Engineer: The target is the ferrous iron transporter FeoA-like domain-containing protein from unclassified Gammaproteobacteria, possibly just one domain of it. The binder, a nanobody, covers a largely greasy surface made of a helix, neighbouring strands and the loops around them.
Target sequence: MTLAELKKDQKARIKKINLENPNMIRLMILGLVEDAEIGFISASLGGDPIEFDLYGSAISLRKSEAQEFQVEII
Starting nanobody: EVQLVESGGGLVQAGGFLRLSCELRGSTFSLYGFAWFRQAPGKEREFVAGMTRFGYSFEFVKGRFTISRDNAKSTVYLQMSSLKPEDTAIYFCARIGWRGLIGLSEIDEYWGRGTQVTVSS

This is the structural model for those sequences.
Amino acid sequence: MTLAELKKDQKARIKKINLENPNMIRLMILGLVEDAEIGFISASLGGDPIEFDLYGSAISLRKSEAQEFQVEII
Amino acid sequence: EVQLVESGGGLVQAGGFLRLSCELRGSTFSLYGFAWFRQAPGKEREFVAGMTRFGYSFEFVKGRFTISRDNAKSTVYLQMSSLKPEDTAIYFCARIGWRGLIGLSEIDEYWGRGTQVTVSS
Repeated sequence: MTLAELKKDQKARIKKINLENPNMIRLMILGLVEDAEIGFISASLGGDPIEFDLYGSAISLRKSEAQEFQVEII
Repeated sequence: EVQLVESGGGLVQAGGFLRLSCELRGSTFSLYGFAWFRQAPGKEREFVAGMTRFGYSFEFVKGRFTISRDNAKSTVYLQMSSLKPEDTAIYFCARIGWRGLIGLSEIDEYWGRGTQVTVSS
């Protein structure tokens, strides 16, 4: 499943990142790396953007960005 | 106010090594991730190595380049070994973070001026 499919009260671990998209490098440097744990906070109307918890910091991703991360529910 | 000061570049023979330095001035070092990119003549800028603000590192030049940081000196390093002529490029340091408020496309990037690395065969 992708990070864009994460729901309320769910946490996930990042398993795979689409590195063909060059913007993903910047998101990795911001902390979205393999095996990072990430939680759902909220979604705007229409599901874009989506707010996540990354190690106590709130971050916001576009749905198209979140779709580039394969995750495993934990 | 914010400055990224790269140093340590130069001319080196193939098989040699260099350590590049990038000092952040005028900004809180611990709030940011950092990356090294390089650009050879006629090519697009490419990613070399990155480090999250939490110290997780990743390198795209497998087994030859290592990124590290010294928080006390507000400095990021690129240790380069087994250098090859194809490593010849301008090497850029970048500070990467979230812009103040959370929002779409709100990645805050600040780039150094770059340091030249030339590897002779």
Which residues meet there?

Analyst: The target's helix offers Ile25, Met28, Ile29 and Leu30, with charged Arg26 among them. Its strands add Ile59 and Ser60, and its loops add Gly31 and Val33. On the binder, Thr52, Phe54, Tyr56 and Phe58 come from CDR2, while Ile96, Trp98, Ile102, Ile107 and Glu109 come from CDR3. Framework residues Phe47 and Phe60 pack against Ile25. Glu109 also forms a salt bridge with Arg26. Everything said here about structure or binding comes from a prediction model, not from a laboratory measurement.

Engineer: The starting nanobody is the first template, then. What about Ile96→Val + Gly97→Val, both in CDR3?

Analyst: In the template, Ile96 packs against the target's Ile29 and Leu30, and Gly97 just grazes Leu30. The pair is predicted to be strongly harmful, so the template stays. The model no longer places either residue with confidence. Val96 is smaller than isoleucine and Val97 bulkier than glycine, so the fit against the helix may suffer at both points, but the pair can't be split.

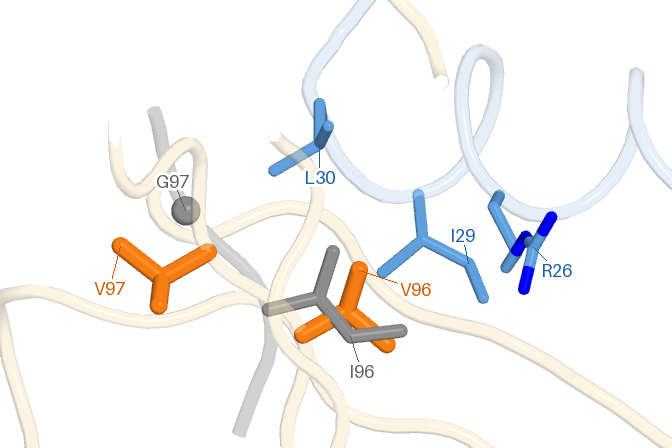
Ile96→Val and Gly97→Val near target residues Arg26, Ile29 and Leu30, with old side chains gray, new ones orange and the target's blue. Here and below, any dashes link polar atoms that lie close in one sampled model; a bond that most other predictions lack is treated as absent in the text.

Engineer: On the same template, Gly33→Trp in CDR1 + Thr52→Met in CDR2?

Analyst: Gly33 lightly touches the target's Ile29, and Thr52 packs on Ile29 and Gly31. Together the changes are predicted to be strongly harmful, and the template is kept. Neither new side chain gets a reliable placement. Both are larger than what they replace, so crowding near Ile29 is a plausible cause.

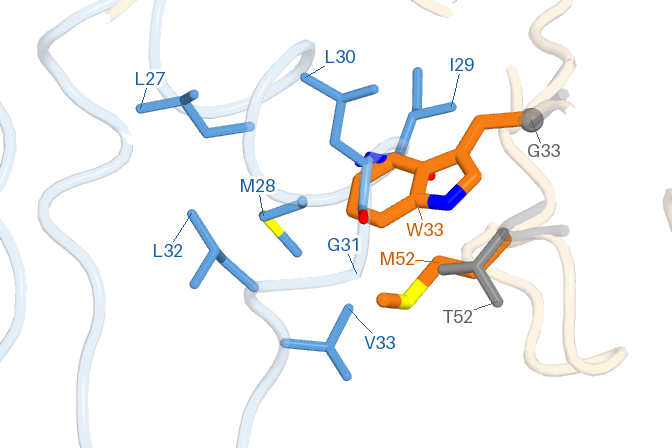
Gly33→Trp and Thr52→Met laid onto the earlier design's pose, near target residues Ile29, Gly31 and Val33.

Engineer: Next, Phe34→Ile in CDR1 + Leu104→Val in CDR3?

Analyst: Phe34 only brushes the target's Ile29, and Leu104 has no lasting contact. This design is predicted to be harmless but no improvement, so the template doesn't change. Ile34 still brushes Ile29, Val104 lightly meets Pro49 and Ser60, and the binder's Phe37 and Phe47 now pack on Ile29. Swapping one greasy side chain for another at two lightly used positions probably alters little.

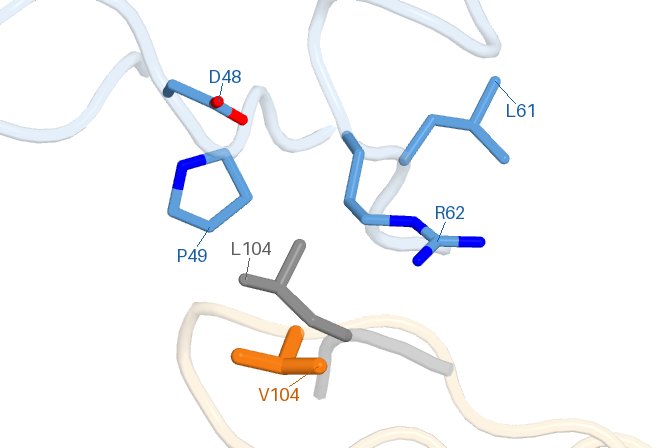
Leu104→Val near target residues Pro49, Leu61 and Arg62.

Engineer: Then Trp98→Tyr + Leu101→Gly, both in CDR3?

Analyst: Trp98 packs on the target's Leu27, Leu30 and Ile59, while Leu101 touches nothing steadily. The pair is predicted to be helpful and becomes the template. Tyr98 gives up Leu27 but keeps Leu30 and Ile59, and its side chain hydrogen-bonds to the backbone of Ser60. Gly101 brushes Ser60. Tyrosine's mix of aromatic ring and polar group may suit this spot, though glycine's share is unknown.

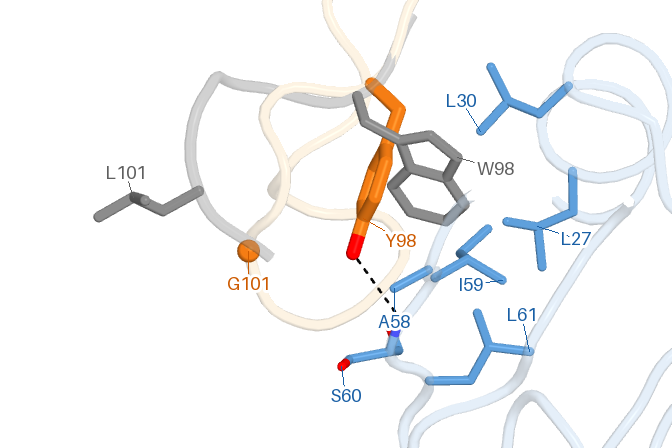
Trp98→Tyr and Leu101→Gly near target residues Leu30, Ile59 and Ser60.

Engineer: With Tyr98 and Gly101 in place, what of Phe34→Met + Gly103→Pro?

Analyst: Phe34, in CDR1, still only brushes the target's Ile29. Gly103, in CDR3, shares a backbone-to-backbone hydrogen bond with Ser60. The changes are predicted to be neutral, and the template stands. Met34 touches Ile29 as lightly as before. Pro103 packs on Leu30 and Ile59, but Tyr98 switches its hydrogen bond from Ser60 to Ala58, and Leu104 loses one to Glu65. New greasy contact may be offsetting lost polar contact.

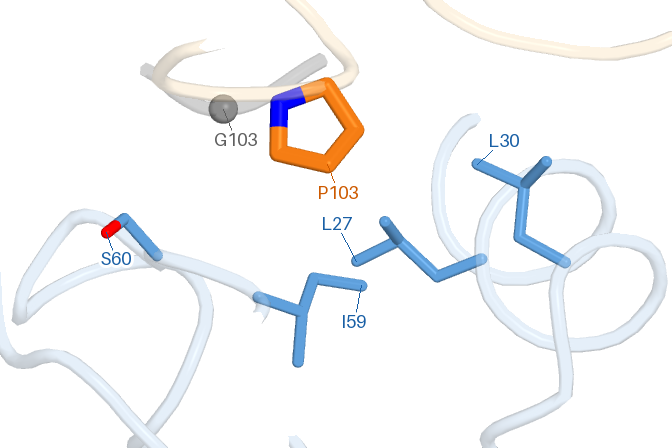
Gly103→Pro near target residues Leu30, Ile59 and Ser60, with the old binder laid onto the new pose.

Engineer: How about Gly33→Tyr + Ile102→Val?

Analyst: Gly33 grazes the target's Ile29, and CDR3's Ile102 packs on Pro49 and Arg62. The combination is predicted to be strongly harmful, so it isn't carried forward. That isn't obvious from the contacts: Tyr33 packs on Ile29 and Leu30, and Val102 reaches Ser60 and Leu61 as well as its old partners. However, Thr52 loses Ile29 and Tyr56 loses Val33, so a bulky residue 33 may be disturbing CDR2.

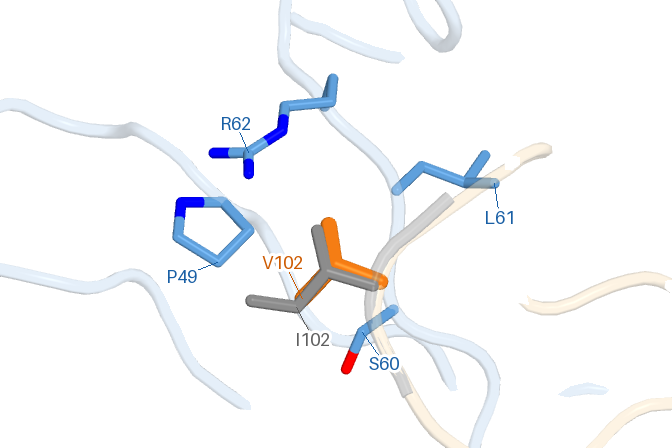
Ile102→Val near target residues Pro49, Ser60, Leu61 and Arg62.

Engineer: Still on that template, Phe58→Asp in CDR2 + Glu109→Gln in CDR3?

Analyst: Phe58 packs on the target's Met28, Ile29 and Val33, and Glu109 holds its salt bridge with Arg26. Changing both is predicted to be strongly harmful, and the template remains. Neither replacement is placed with confidence. Aspartate brings charge to a greasy patch, and glutamine has no charge to pair with Arg26. Either could be costly.

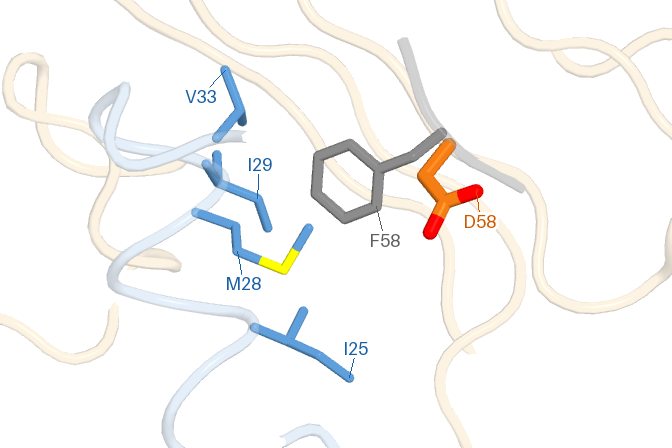
Phe58→Asp laid onto the earlier design's pose, near target residues Ile25, Met28, Ile29 and Val33.

Engineer: And Gly33→Leu + Arg53→Val?

Analyst: Gly33 in CDR1 and Arg53 in CDR2 each touch the target's Ile29 only lightly. Replacing them is predicted to be strongly harmful, leaving the template as it is. The model settles on no dependable position for either new residue. Leucine is again much larger than glycine, and valine lacks arginine's charge and polarity, but the contacts don't show which matters.

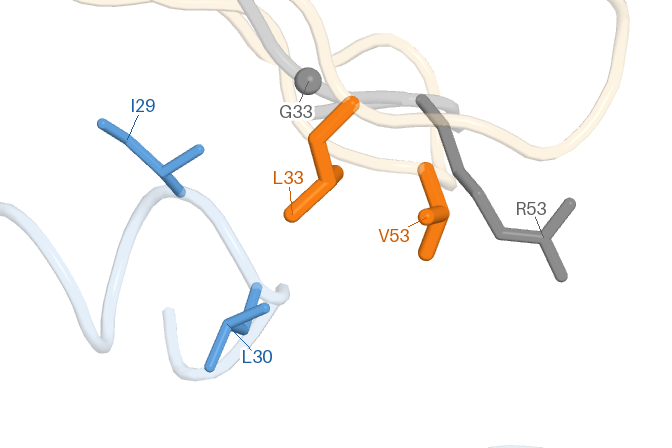
Gly33→Leu and Arg53→Val near target residues Ile29 and Leu30.

Engineer: Ile102→Val again, this time with Leu31→Ala in CDR1?

Analyst: Leu31 has no steady contact, and Ile102 packs on the target's Pro49 and Arg62. This pairing is predicted to be helpful and is the new template. Val102 again adds Ser60 and Leu61, Ala31 still touches nothing steadily, and Arg53's side chain gains a hydrogen bond to the backbone of Leu30. Since Val102 also appeared beside Tyr33 on the same template, Tyr33 is the likelier source of that earlier loss.

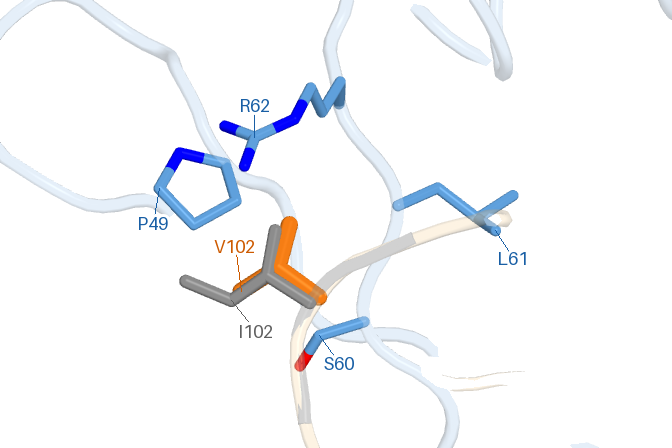
Ile102→Val near target residues Pro49, Ser60, Leu61 and Arg62.

Engineer: With Ala31 and Val102 now included, what about Phe34→Glu + Phe54→Glu?

Analyst: Phe34 brushes the target's Ile29, while Phe54, in CDR2, packs on Gly31, Leu54 and Tyr55. The two glutamates are predicted to be harmful, so the template is retained. Glu34 still brushes Ile29, but Glu54 keeps only Tyr55. Arg53 exchanges its bond to Leu30 for one to Ser57. A charged side chain probably covers this surface less well than an aromatic one, though residue 34 may contribute.

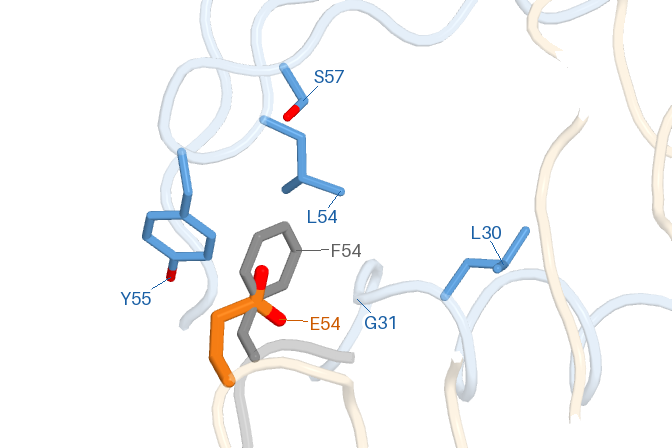
Phe54→Glu near target residues Gly31, Leu54, Tyr55 and Ser57.

Engineer: Phe54→Asn + Tyr98→Leu?

Analyst: Phe54 has the contacts just described. Tyr98 packs on the target's Leu30 and Ile59 and hydrogen-bonds to Ser60's backbone. The design is predicted to be strongly harmful and is dropped. Asn54 merely grazes Tyr55. Leu98 keeps its packing but can't make the hydrogen bond, and Arg53 loses its own to Leu30. Less aromatic cover and fewer polar contacts together could explain the drop.

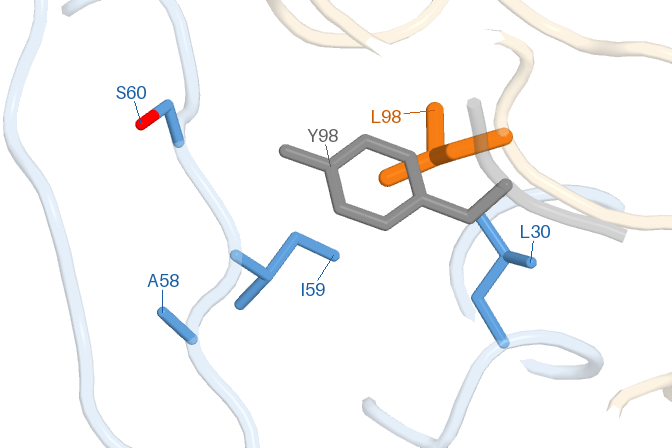
Tyr98→Leu near target residues Leu30, Ile59 and Ser60.

Engineer: Thr52→Lys + Gly97→Phe?

Analyst: Thr52 packs on the target's Ile29 and Gly31, and Gly97 grazes Leu30. Both changes together are predicted to be strongly harmful, and the template holds. Neither new residue has a trustworthy position. Lysine puts a charge beside greasy Ile29, and phenylalanine is far bulkier than glycine, so either may be at fault.

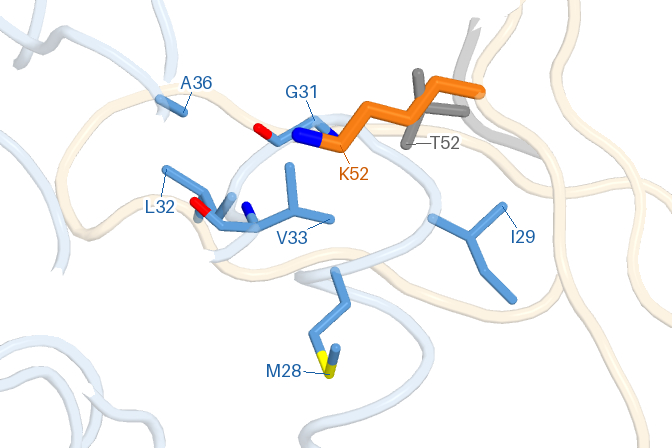
Thr52→Lys laid onto the earlier design's pose, near target residues Met28, Ile29, Gly31 and Val33.

Engineer: Tyr98→Ser + Leu104→Glu, both in CDR3?

Analyst: Besides Tyr98's contacts, the template has Leu104 packing on the target's Asn23, Leu27 and Glu65, with a backbone hydrogen bond to Glu65. The pair is predicted to be strongly harmful, so nothing is carried forward. Ser98 keeps only Leu30. Glu104 keeps Asn23 and the backbone bond but loses Leu27. Small or charged side chains probably cover these greasy residues poorly.

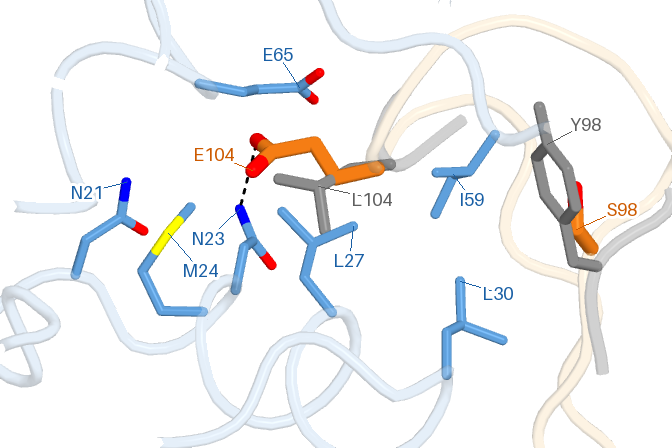
Tyr98→Ser and Leu104→Glu near target residues Asn23, Leu27, Leu30, Ile59 and Glu65.

Engineer: Phe58→Ile + Leu104→Asp?

Analyst: Phe58 packs on the target's Met28, Ile29 and Val33, and Leu104 is as just described. These changes are predicted to be harmful, though less severely than the previous pair, and the template stays. Ile58 loses Ile29. Asp104 keeps its backbone bond to Glu65 but none of the packing, and its negative charge sits near Glu65's, which is probably unfavourable.

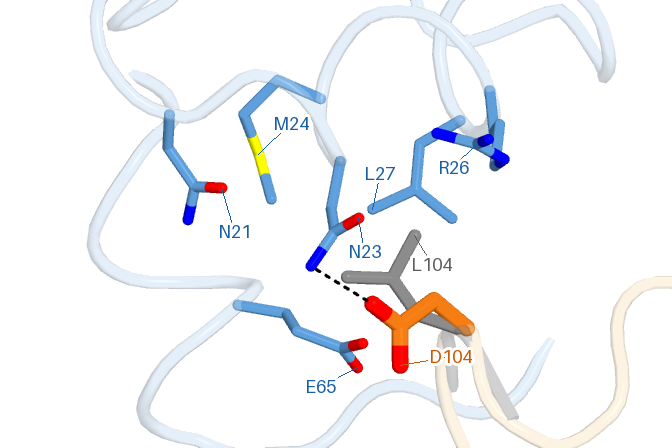
Leu104→Asp near target residues Asn23, Leu27 and Glu65.

Engineer: Thr52→Tyr + Arg53→Met, side by side in CDR2?

Analyst: Thr52 packs on the target's Ile29 and Gly31. Arg53 packs on Leu30, hydrogen-bonds to its backbone through the side chain, and shares a backbone-to-backbone bond with Ile29. Changing both is predicted to be strongly harmful, and the template survives. Tyr52 keeps both partners. Met53 can't replace arginine's side-chain hydrogen bond, which may matter, but the contacts don't fully explain so large a loss.

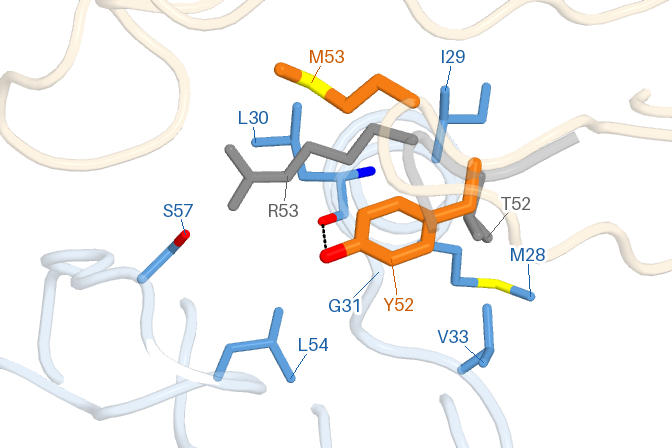
Thr52→Tyr and Arg53→Met near target residues Ile29, Leu30 and Gly31.

Engineer: Tyr56→Phe in CDR2 + Ile96→Met in CDR3?

Analyst: Tyr56 packs on the target's Val33, and Ile96 on Ile29. The pair is predicted to be helpful and becomes the template. Phe56 moves to Tyr55, Thr52 picks up Val33, and Met96 reaches Arg26 as well as Ile29. Methionine's longer greasy side chain may account for the extra reach, but the two changes aren't separated.

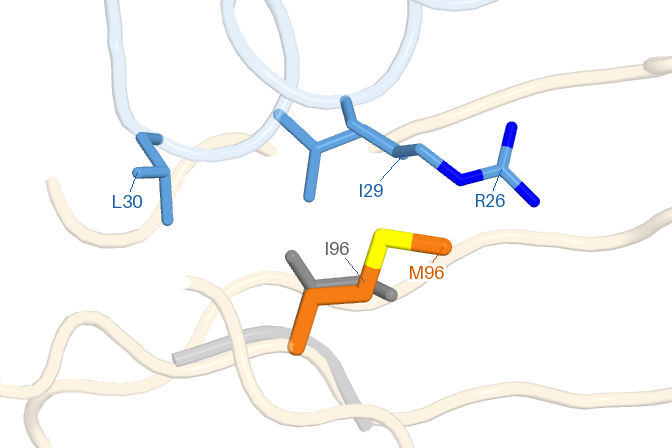
Ile96→Met near target residues Arg26, Ile29 and Leu30.

Engineer: On top of Phe56 and Met96, Gly33→Ser + Phe34→Tyr, both in CDR1?

Analyst: Both old residues only brush the target's Ile29. The design is predicted to be helpful and replaces the template. Ser33 packs on Ile29 and its side chain hydrogen-bonds to that residue's backbone, while Tyr34 still only brushes it. Phe37 and Phe47 also pack there, although Arg53 loses its backbone bond to Ile29 and its packing on Leu30. Serine is small and polar, which may be what lets it add a bond without crowding.

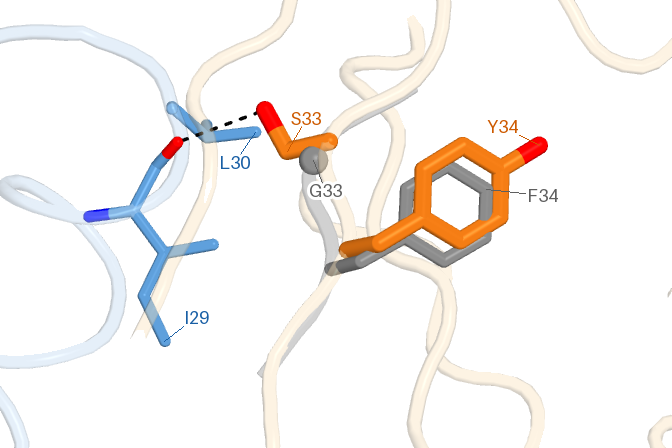
Gly33→Ser and Phe34→Tyr near target residues Ile29 and Leu30.

Engineer: Where does that leave the sequence?

Analyst: This last template is the best design overall, predicted to be a large improvement on the start.
Final nanobody: EVQLVESGGGLVQAGGFLRLSCELRGSTFSAYSYAWFRQAPGKEREFVAGMTRFGFSFEFVKGRFTISRDNAKSTVYLQMSSLKPEDTAIYFCARMGYRGGVGLSEIDEYWGRGTQVTVSS

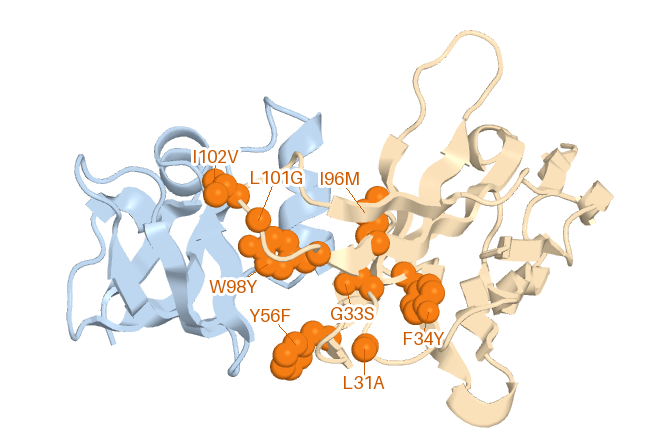
The whole final complex, with the target pale blue, the binder pale orange and the side chains that differ from the start as orange spheres.

Engineer: So what does this target want from a binder?

Analyst: The predictions favor a greasy, partly aromatic surface over the helix, with polar groups at a few chosen points. In CDR2, Phe58 covers Met28, Ile29 and Val33, and Phe54 covers the loop and strand around Tyr55. Every polar or charged replacement tried at either position sits in a harmful design, as does isoleucine at 58. Thr52 is best left alone: methionine, lysine and tyrosine all appear in strongly harmful pairs. Arg53 also looks worth keeping, since valine and methionine fare no better.

At position 33, the predictions favor something small. Tryptophan, tyrosine and leucine all coincide with large losses, whereas serine appears in a helpful pair. Gly97 should probably stay small too, though both replacements there came with other changes.

In CDR3, position 98 wants an aromatic ring that can also hydrogen-bond, as tyrosine does with Ser60. Position 96 suits methionine, position 102 valine, and position 104 a greasy side chain rather than an acidic one near Glu65. Glu109 is worth keeping for its salt bridge with Arg26, although its only replacement came alongside a change at Phe58. Nearly all these changes were made in pairs, so most of these lessons are likely rather than settled.